# Shaping a minibinder against FliJ

The starting design is a helical minibinder of 83 residues, set against the flagellar protein FliJ from Comamonadaceae. The structures and binding effects described here all come from computation, not measurement.

Target sequence: MNTTSTKAPAPTRDVDVRGFVYALEPVRQRQQWRMDKLMASLARAQQALAETQARMNEVQAMHDEQASKAGQALVQRMDPGAHRAALGFLTHLRDQWRALDAKRKEQLADRDQLRKDCMALQLRLDGMTQHKEDALTQYADEVRQRNSNEQDRDWLARSAGARGRNVGPSQ

Starting binder: MNYKEVADRVLELIEEMLSASEERFKELFEELVELLKENYTKKETAIILENEYADMKLEGSSEEKLEIGRRRLDEVLERVRRS

Predicted complex (target, then binder):
Amino acid sequence: MNTTSTKAPAPTRDVDVRGFVYALEPVRQRQQWRMDKLMASLARAQQALAETQARMNEVQAMHDEQASKAGQALVQRMDPGAHRAALGFLTHLRDQWRALDAKRKEQLADRDQLRKDCMALQLRLDGMTQHKEDALTQYADEVRQRNSNEQDRDWLARSAGARGRNVGPSQ
Amino acid sequence: MNYKEVADRVLELIEEMLSASEERFKELFEELVELLKENYTKKETAIILENEYADMKLEGSSEEKLEIGRRRLDEVLERVRRS
Repeated sequence: MNTTSTKAPAPTRDVDVRGFVYALEPVRQRQQWRMDKLMASLARAQQALAETQARMNEVQAMHDEQASKAGQALVQRMDPGAHRAALGFLTHLRDQWRALDAKRKEQLADRDQLRKDCMALQLRLDGMTQHKEDALTQYADEVRQRNSNEQDRDWLARSAGARGRNVGPSQ
Repeated sequence: MNYKEVADRVLELIEEMLSASEERFKELFEELVELLKENYTKKETAIILENEYADMKLEGSSEEKLEIGRRRLDEVLERVRRS
């Protein structure tokens, strides 16, 4: 008895299935390899998106801090040249944020397409896995039928034992 | 030819079809279908061709190639349904 938690014992318990060859196994393996590569690409896209978002958060925090400082300095009537420089830096940070936001949107679209591709491929792999399981079940049934046919021929041959004398099956 | 040699040839043809021009694609597709008919059941043939078509979509094959592949796949699938 095979005690693995994934093994259904009834369909194959009484037959030797070590001879089973799934006709499409090389095709299934190619699709699994494509899935592995696609998953790696998705992981890289997710990481790139996370990095862009983290950078945008940093730029936003710097912008908010500088905007607060510039507002306080204006109330205190700070030197006009220093005020102009502060506003220029705020404009730079805003422009940097906008560039990162455009990149983030592109990265989101890439990630979303990769997710769809992964889902579609996983569905196809699941279908091939089910087909393989069905083929294994059919193979076990065929082996079972051949064993039964051999037993019937052995019984018939021994019963007919040609000369009216029969010996039961040797096995 | 043993099953592994046949499968390797099938996969080789599929890879060539992904990069081929439209005219070369038609030639390779017919070679693939003949190879599958000689070595696989109708159901197995349908599975392989459905996976090939999906690979073409993932690789961004031209609309012309996708139309050719879709039409030929539909012809094969129709024969499977009739049997």

The binder's first helix lies against the target's Val21, Pro26, Val27 and Arg30. Binder Tyr40, in a loop, joins Glu44, Ile47 and Ile48 of the third helix around the target's loop residue Leu24. Farther along, that helix meets the target's Gln31, Arg34 and Arg124. Each step makes changes to the current lead, the best design so far, and every change names a binder position.

## Step 1: Y40W/K43R

Q: Binder Tyr40 rests on target Leu24, and Lys43 on target His131. Does Y40W/K43R sacrifice binding strength?

A: Yes, a great deal of predicted strength is lost. No reliable bound arrangement emerges. Both replacements are larger and may crowd this end of the interface.

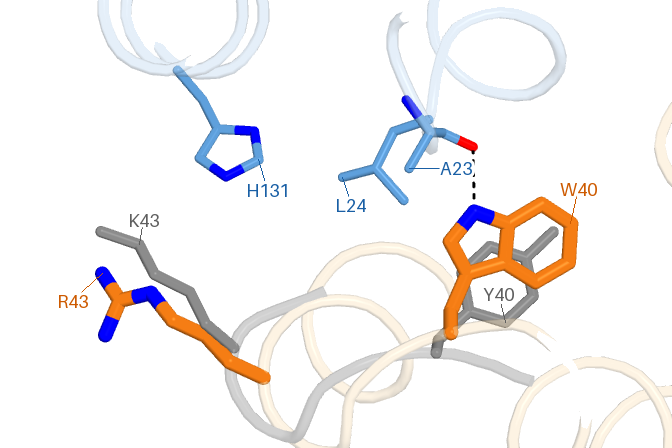
Y40W/K43R near target Ala23, Leu24 and His131, with old side chains gray, new ones orange and target residues blue. The close-ups each come from a single predicted structure, whose polar contacts are dashed; some don't hold up in repeat predictions, and the text doesn't count them.

## Step 2: I47L/L58D

Q: Binder Ile47 sits among target Leu24, Met128 and His131, while Leu58 touches target Asp117. True or false: I47L/L58D would boost affinity.

A: False; predicted affinity falls sharply, and the binder cannot be placed with confidence. Leucine branches differently from isoleucine and may fit poorly, or the short aspartate may be repelled by Asp117.

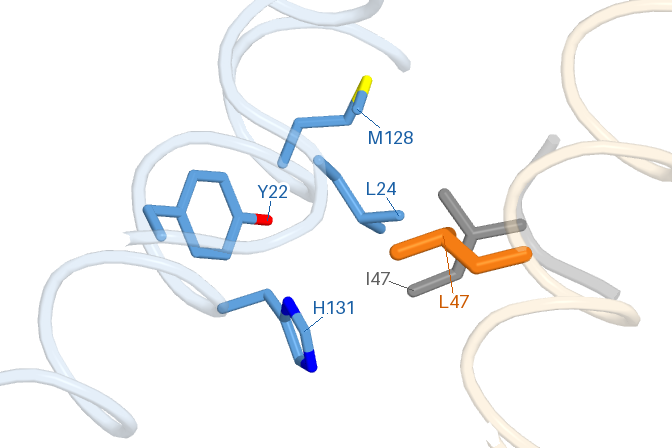
I47L beside target Tyr22, Leu24, Met128 and His131.

## Step 3: L18A/I47Y

Q: Binder Leu18 grazes target Arg30, and Ile47 contacts target Leu24, Met128 and His131. Does L18A/I47Y make the binder stickier?

A: No, it is predicted to be far less sticky, with no dependable docking. Tyrosine may be too bulky here, though trimming Leu18 could also loosen the binder's fold.

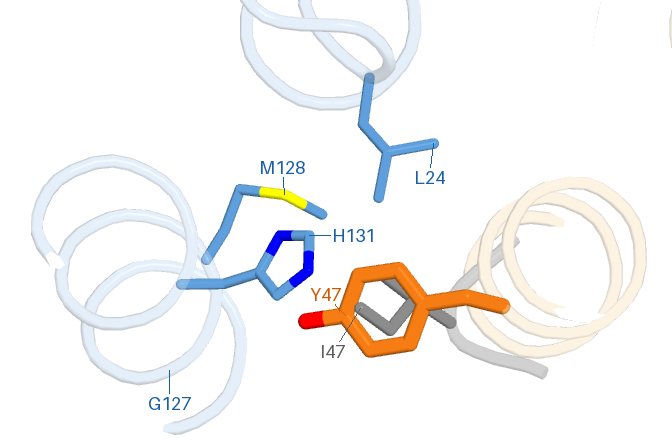
I47Y beside target Leu24, Gly127, Met128 and His131.

## Step 4: K43E/A54G

Q: Binder Lys43 leans on target His131, and Ala54 on target Arg124. Which binds more strongly, K43E/A54G or the current lead?

A: The variant is predicted to be stronger and becomes the current lead. Both new residues only brush their partners, but binder Asn51 gains a backbone hydrogen bond with Arg124, and Lys4 reaches target Pro26. Removing the methyl group at 54 may give Arg124 room to settle, though the charge reversal at 43 could also contribute.

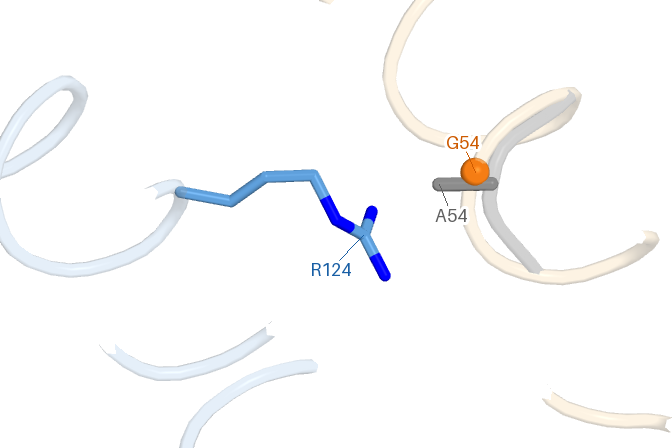
A54G beside target Arg124.

## Step 5: Y3S/E15W

Q: Binder Tyr3 touches target Val21 and Pro26, while Glu15 has no steady partner in this lead. Does Y3S/E15W sacrifice binding strength?

A: No, predicted strength is roughly preserved, and the lead stays. Ser3 skims Pro26 and Trp15 skims target Arg30. Binder Asn51 gains a hydrogen bond to target Gln31, while Lys4 leaves Pro26. The ring at 3 seems dispensable, unless the tryptophan compensates.

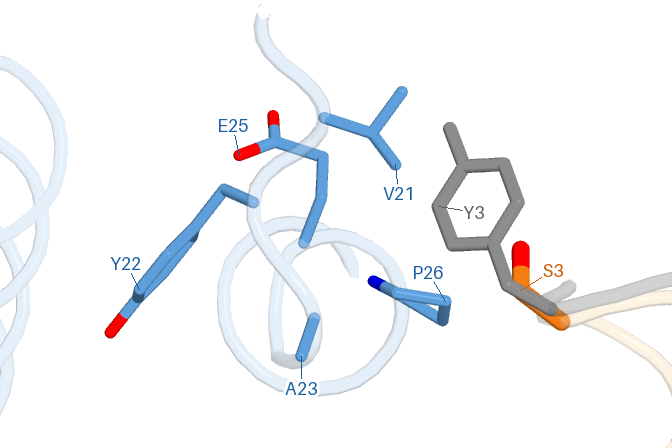
Y3S beside target residues Val21 to Ala23, Glu25 and Pro26.

## Step 6: L11Y/E52A

Q: Binder Leu11 lies against target Val27 and Arg30, and Glu52 forms a salt bridge with that arginine. True or false: L11Y/E52A would boost affinity.

A: False; computed affinity stays about level, so the lead is unchanged. Tyr11 keeps both contacts and adds a hydrogen bond to target Gln31, while Ala52 gives up the salt bridge. Gain and loss may cancel.

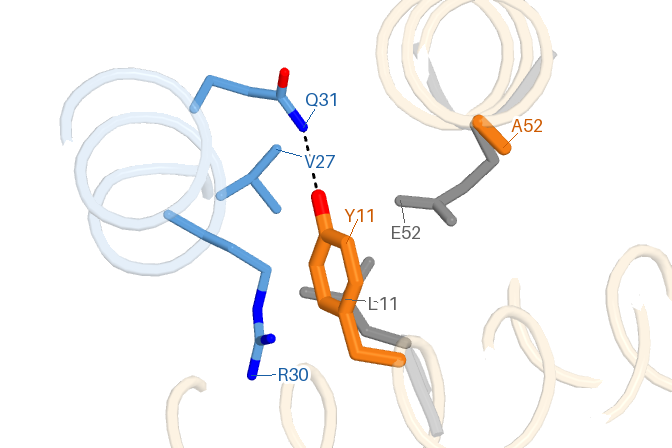
L11Y/E52A near target Val27, Arg30 and Gln31.

## Step 7: E15F/Y40I

Q: Binder Glu15 lacks a lasting contact, and Tyr40 covers target Ala23 and Leu24. Does E15F/Y40I make the binder stickier?

A: No, it is expected to be much less sticky. Neither new residue holds onto the target, and binder Leu11 loses target Arg30. Since an aromatic at 15 was tolerated in step 5, losing the ring over Leu24 is the likelier cause.

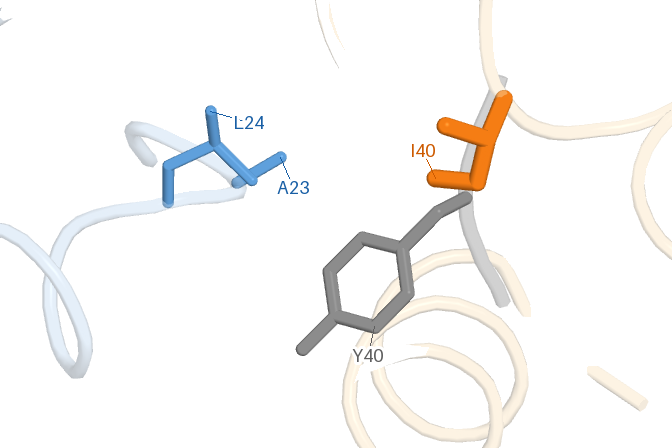
Y40I beside target Ala23 and Leu24.

## Step 8: A7K/E43A

Q: Binder Ala7 sits against target Pro26, and Glu43 just reaches target His131. Rank A7K/E43A against the current lead: which binds more strongly?

A: The lead does, by a wide predicted margin. The variant finds no convincing position on the target. Lysine may not fit where alanine meets the proline ring, although losing the charge at 43 could matter too.

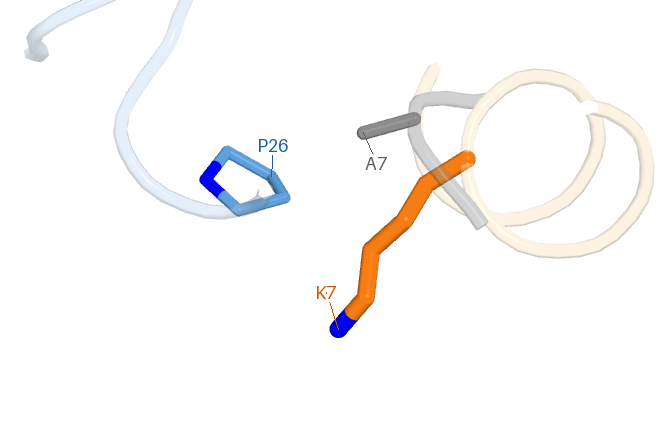
A7K beside target Pro26.

## Step 9: Y40R/D55K

Q: Binder Tyr40 covers target Ala23 and Leu24. Asp55 hydrogen-bonds to target Gln31 and pairs with Arg34 and Arg124. Does Y40R/D55K sacrifice binding strength?

A: Yes, heavily in the prediction, and the bound arrangement becomes uncertain. Lysine probably repels the arginines that aspartate attracted, while arginine at 40 brings charge to a nonpolar patch.

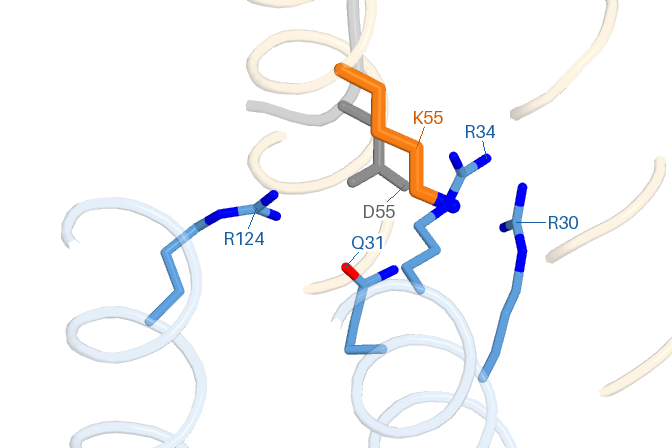
D55K, with the variant laid onto the earlier design's pose, near target Arg30, Gln31, Arg34 and Arg124.

## Step 10: I47F/D55I

Q: Binder Ile47 touches target Leu24 and His131, and Asp55 links target Gln31, Arg34 and Arg124. True or false: I47F/D55I would boost affinity.

A: False; modelled affinity drops steeply. The binder shifts, with Phe47 also reaching target Gly127 and Met128, and Ile55 resting on target Leu123 and Arg124. The salt bridges at 55 vanish, as do binder Asn51's hydrogen bonds with Arg124. The extra nonpolar contact apparently cannot replace this polar network.

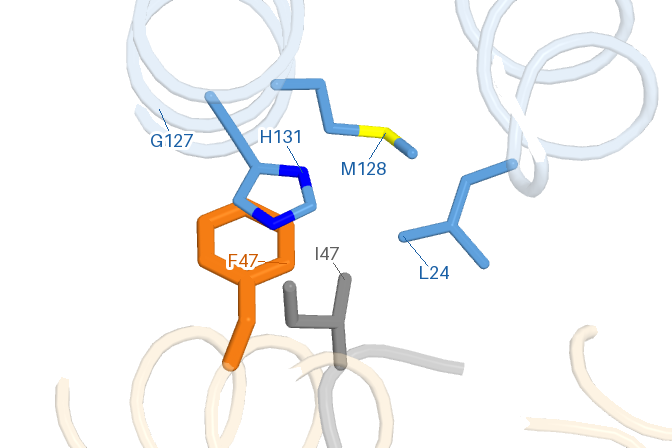
I47F beside target Leu24, Gly127, Met128 and His131.

## Step 11: L11Q/E52Y

Q: Binder Leu11 contacts target Val27 and Arg30, and Glu52 pairs with Arg30. Does L11Q/E52Y make the binder stickier?

A: No, it is predicted to be less sticky. Gln11 hydrogen-bonds to Arg30 but leaves Val27, and Tyr52 finds no steady partner. Step 6 lost the same salt bridge without a net cost, so nonpolar cover on Val27 may make the difference.

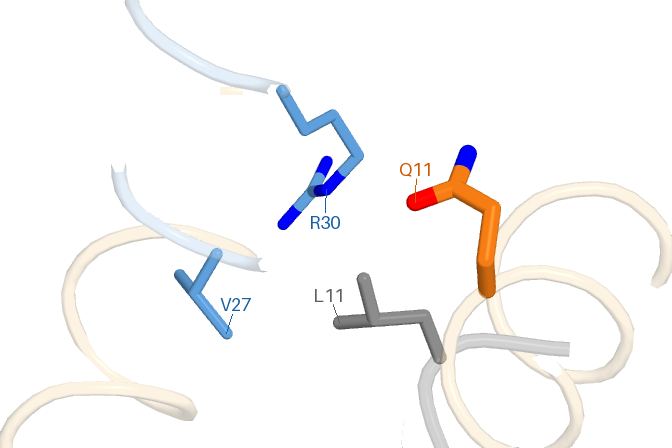
L11Q beside target Val27 and Arg30.

## Step 12: E15D/G54K

Q: Binder Glu15 makes no steady contact, and Gly54 lightly touches target Arg124. Which binds more strongly, E15D/G54K or the current lead?

A: The lead is far stronger in the prediction. Asp15 does gain a salt bridge with target Arg30, but Lys54 presses against Arg124. Bulk and positive charge beside that arginine plausibly outweigh the gain.

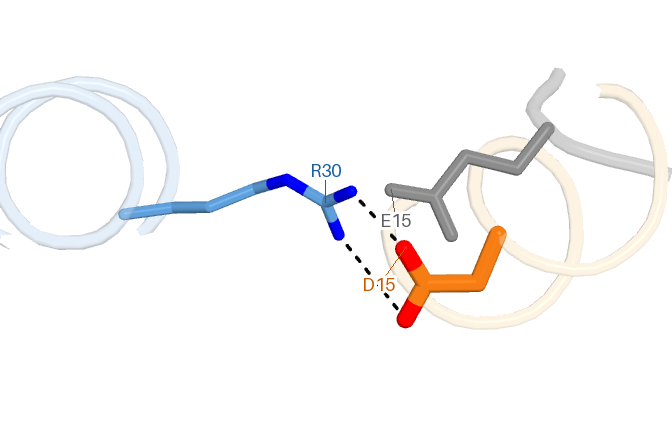
E15D near target Arg30, with the old binder laid onto the new pose.

## Step 13: K4Y/E59D

Q: Binder Lys4 touches target Pro26, and Glu59 forms a salt bridge with target Arg34. Does K4Y/E59D sacrifice binding strength?

A: No, computed strength is about the same, and the lead stays. Tyr4 still meets Pro26 and Asp59 still pairs with Arg34, so each replacement seems to do the same job.

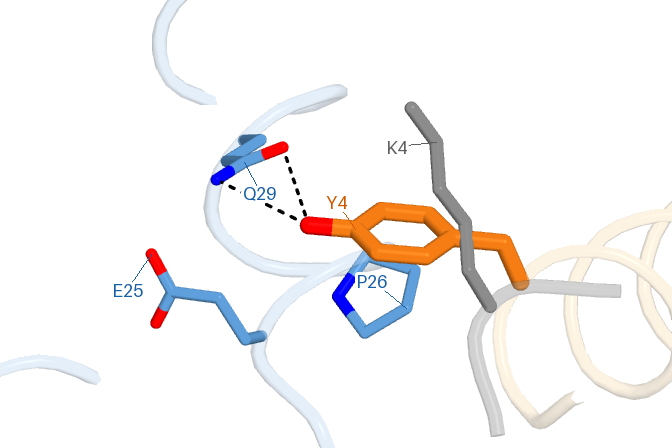
K4Y beside target Glu25, Pro26 and Gln29.

## Step 14: D8E/L58E

Q: Binder Asp8 has no steady target partner, and Leu58 rests on target Asp117. True or false: D8E/L58E would boost affinity.

A: True, predicted affinity goes up, and this variant becomes the current lead. Glu8 remains unpaired, but Glu58 forms salt bridges with target Arg34 and Arg124 while still touching Asp117. These bridges probably drive the gain, despite binder Asn51 losing its backbone hydrogen bond. Aspartate in step 2 may have been too short, or been undermined by I47L.

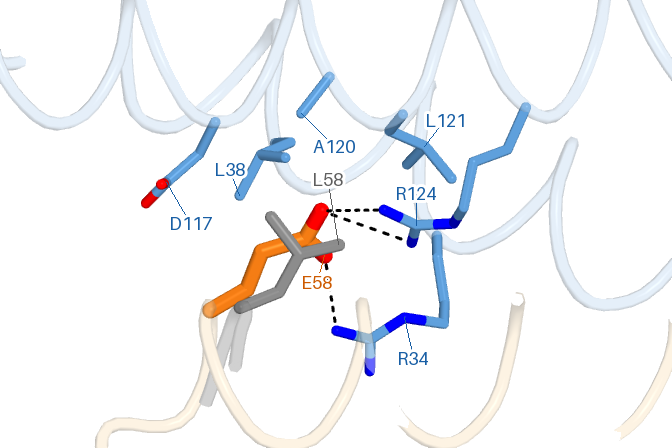
L58E among target Arg34, Leu38, Asp117, Ala120, Leu121 and Arg124.

## Step 15: Y40F/G54A

Q: Binder Tyr40 lies on target Leu24, and Gly54 grazes target Arg124. Does Y40F/G54A make the binder stickier?

A: No, it is predicted to be far less sticky. Phe40 touches target Ala23 and Leu24, and Ala54 rests against Arg124, while binder Leu11 loses target Pro26 and Ile47 loses target Met128. The contacts do not readily explain so large a drop; the missing hydroxyl, the restored methyl or both may matter.

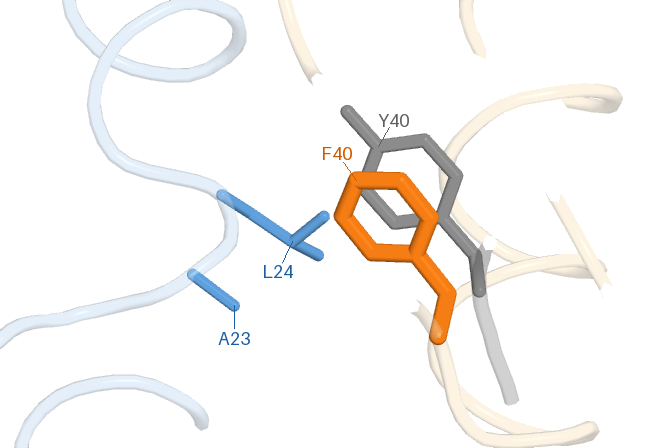
Y40F beside target Ala23 and Leu24.

## The resulting design

The best design comes from step 14 and carries D8E/K43E/A54G/L58E. It is predicted to bind far better than the start, with a confidently modelled interface.

Final binder: MNYKEVAERVLELIEEMLSASEERFKELFEELVELLKENYTKEETAIILENEYGDMKEEGSSEEKLEIGRRRLDEVLERVRRS

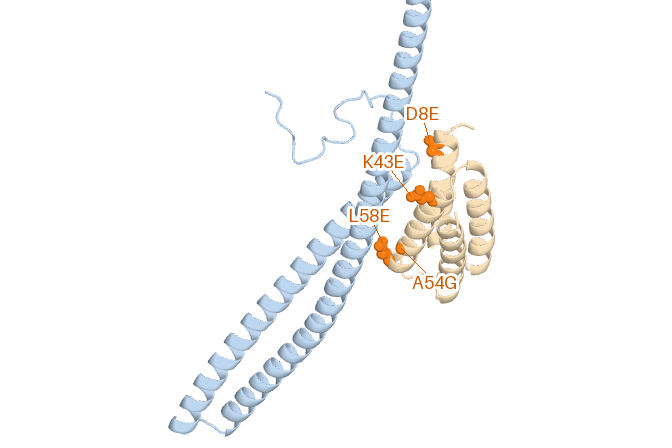
The whole final complex, with the target pale blue, the binder pale orange and side chains that differ from the start as orange spheres.

## What this target wants

Changes came in pairs, so preferences at single positions are inferences. The predictions favor acidic side chains facing the target's Arg30, Arg34 and Arg124. Binder Asp55 reaches all three in the final model, Glu58 bridges the latter two, and either acid serves at 59. Nearby, binder Asn51 hydrogen-bonds to target Gln31 and Arg124, and glycine is favored at 54.

Around target Leu24, the predictions favor keeping binder Tyr40 and Ile47, supported by Glu44 and Ile48. Every variant replacing either of the first two fared far worse, even with a similar side chain. Along target Pro26 and Val27, they favor a small residue at binder position 7 and leucine or tyrosine at 11, while positions 3, 4 and 15 appear more forgiving.

They argue against positive charge at binder positions 54 and 55, extra bulk at 7, 47 or 54, and trading the salt bridges of Asp55 for nonpolar contact.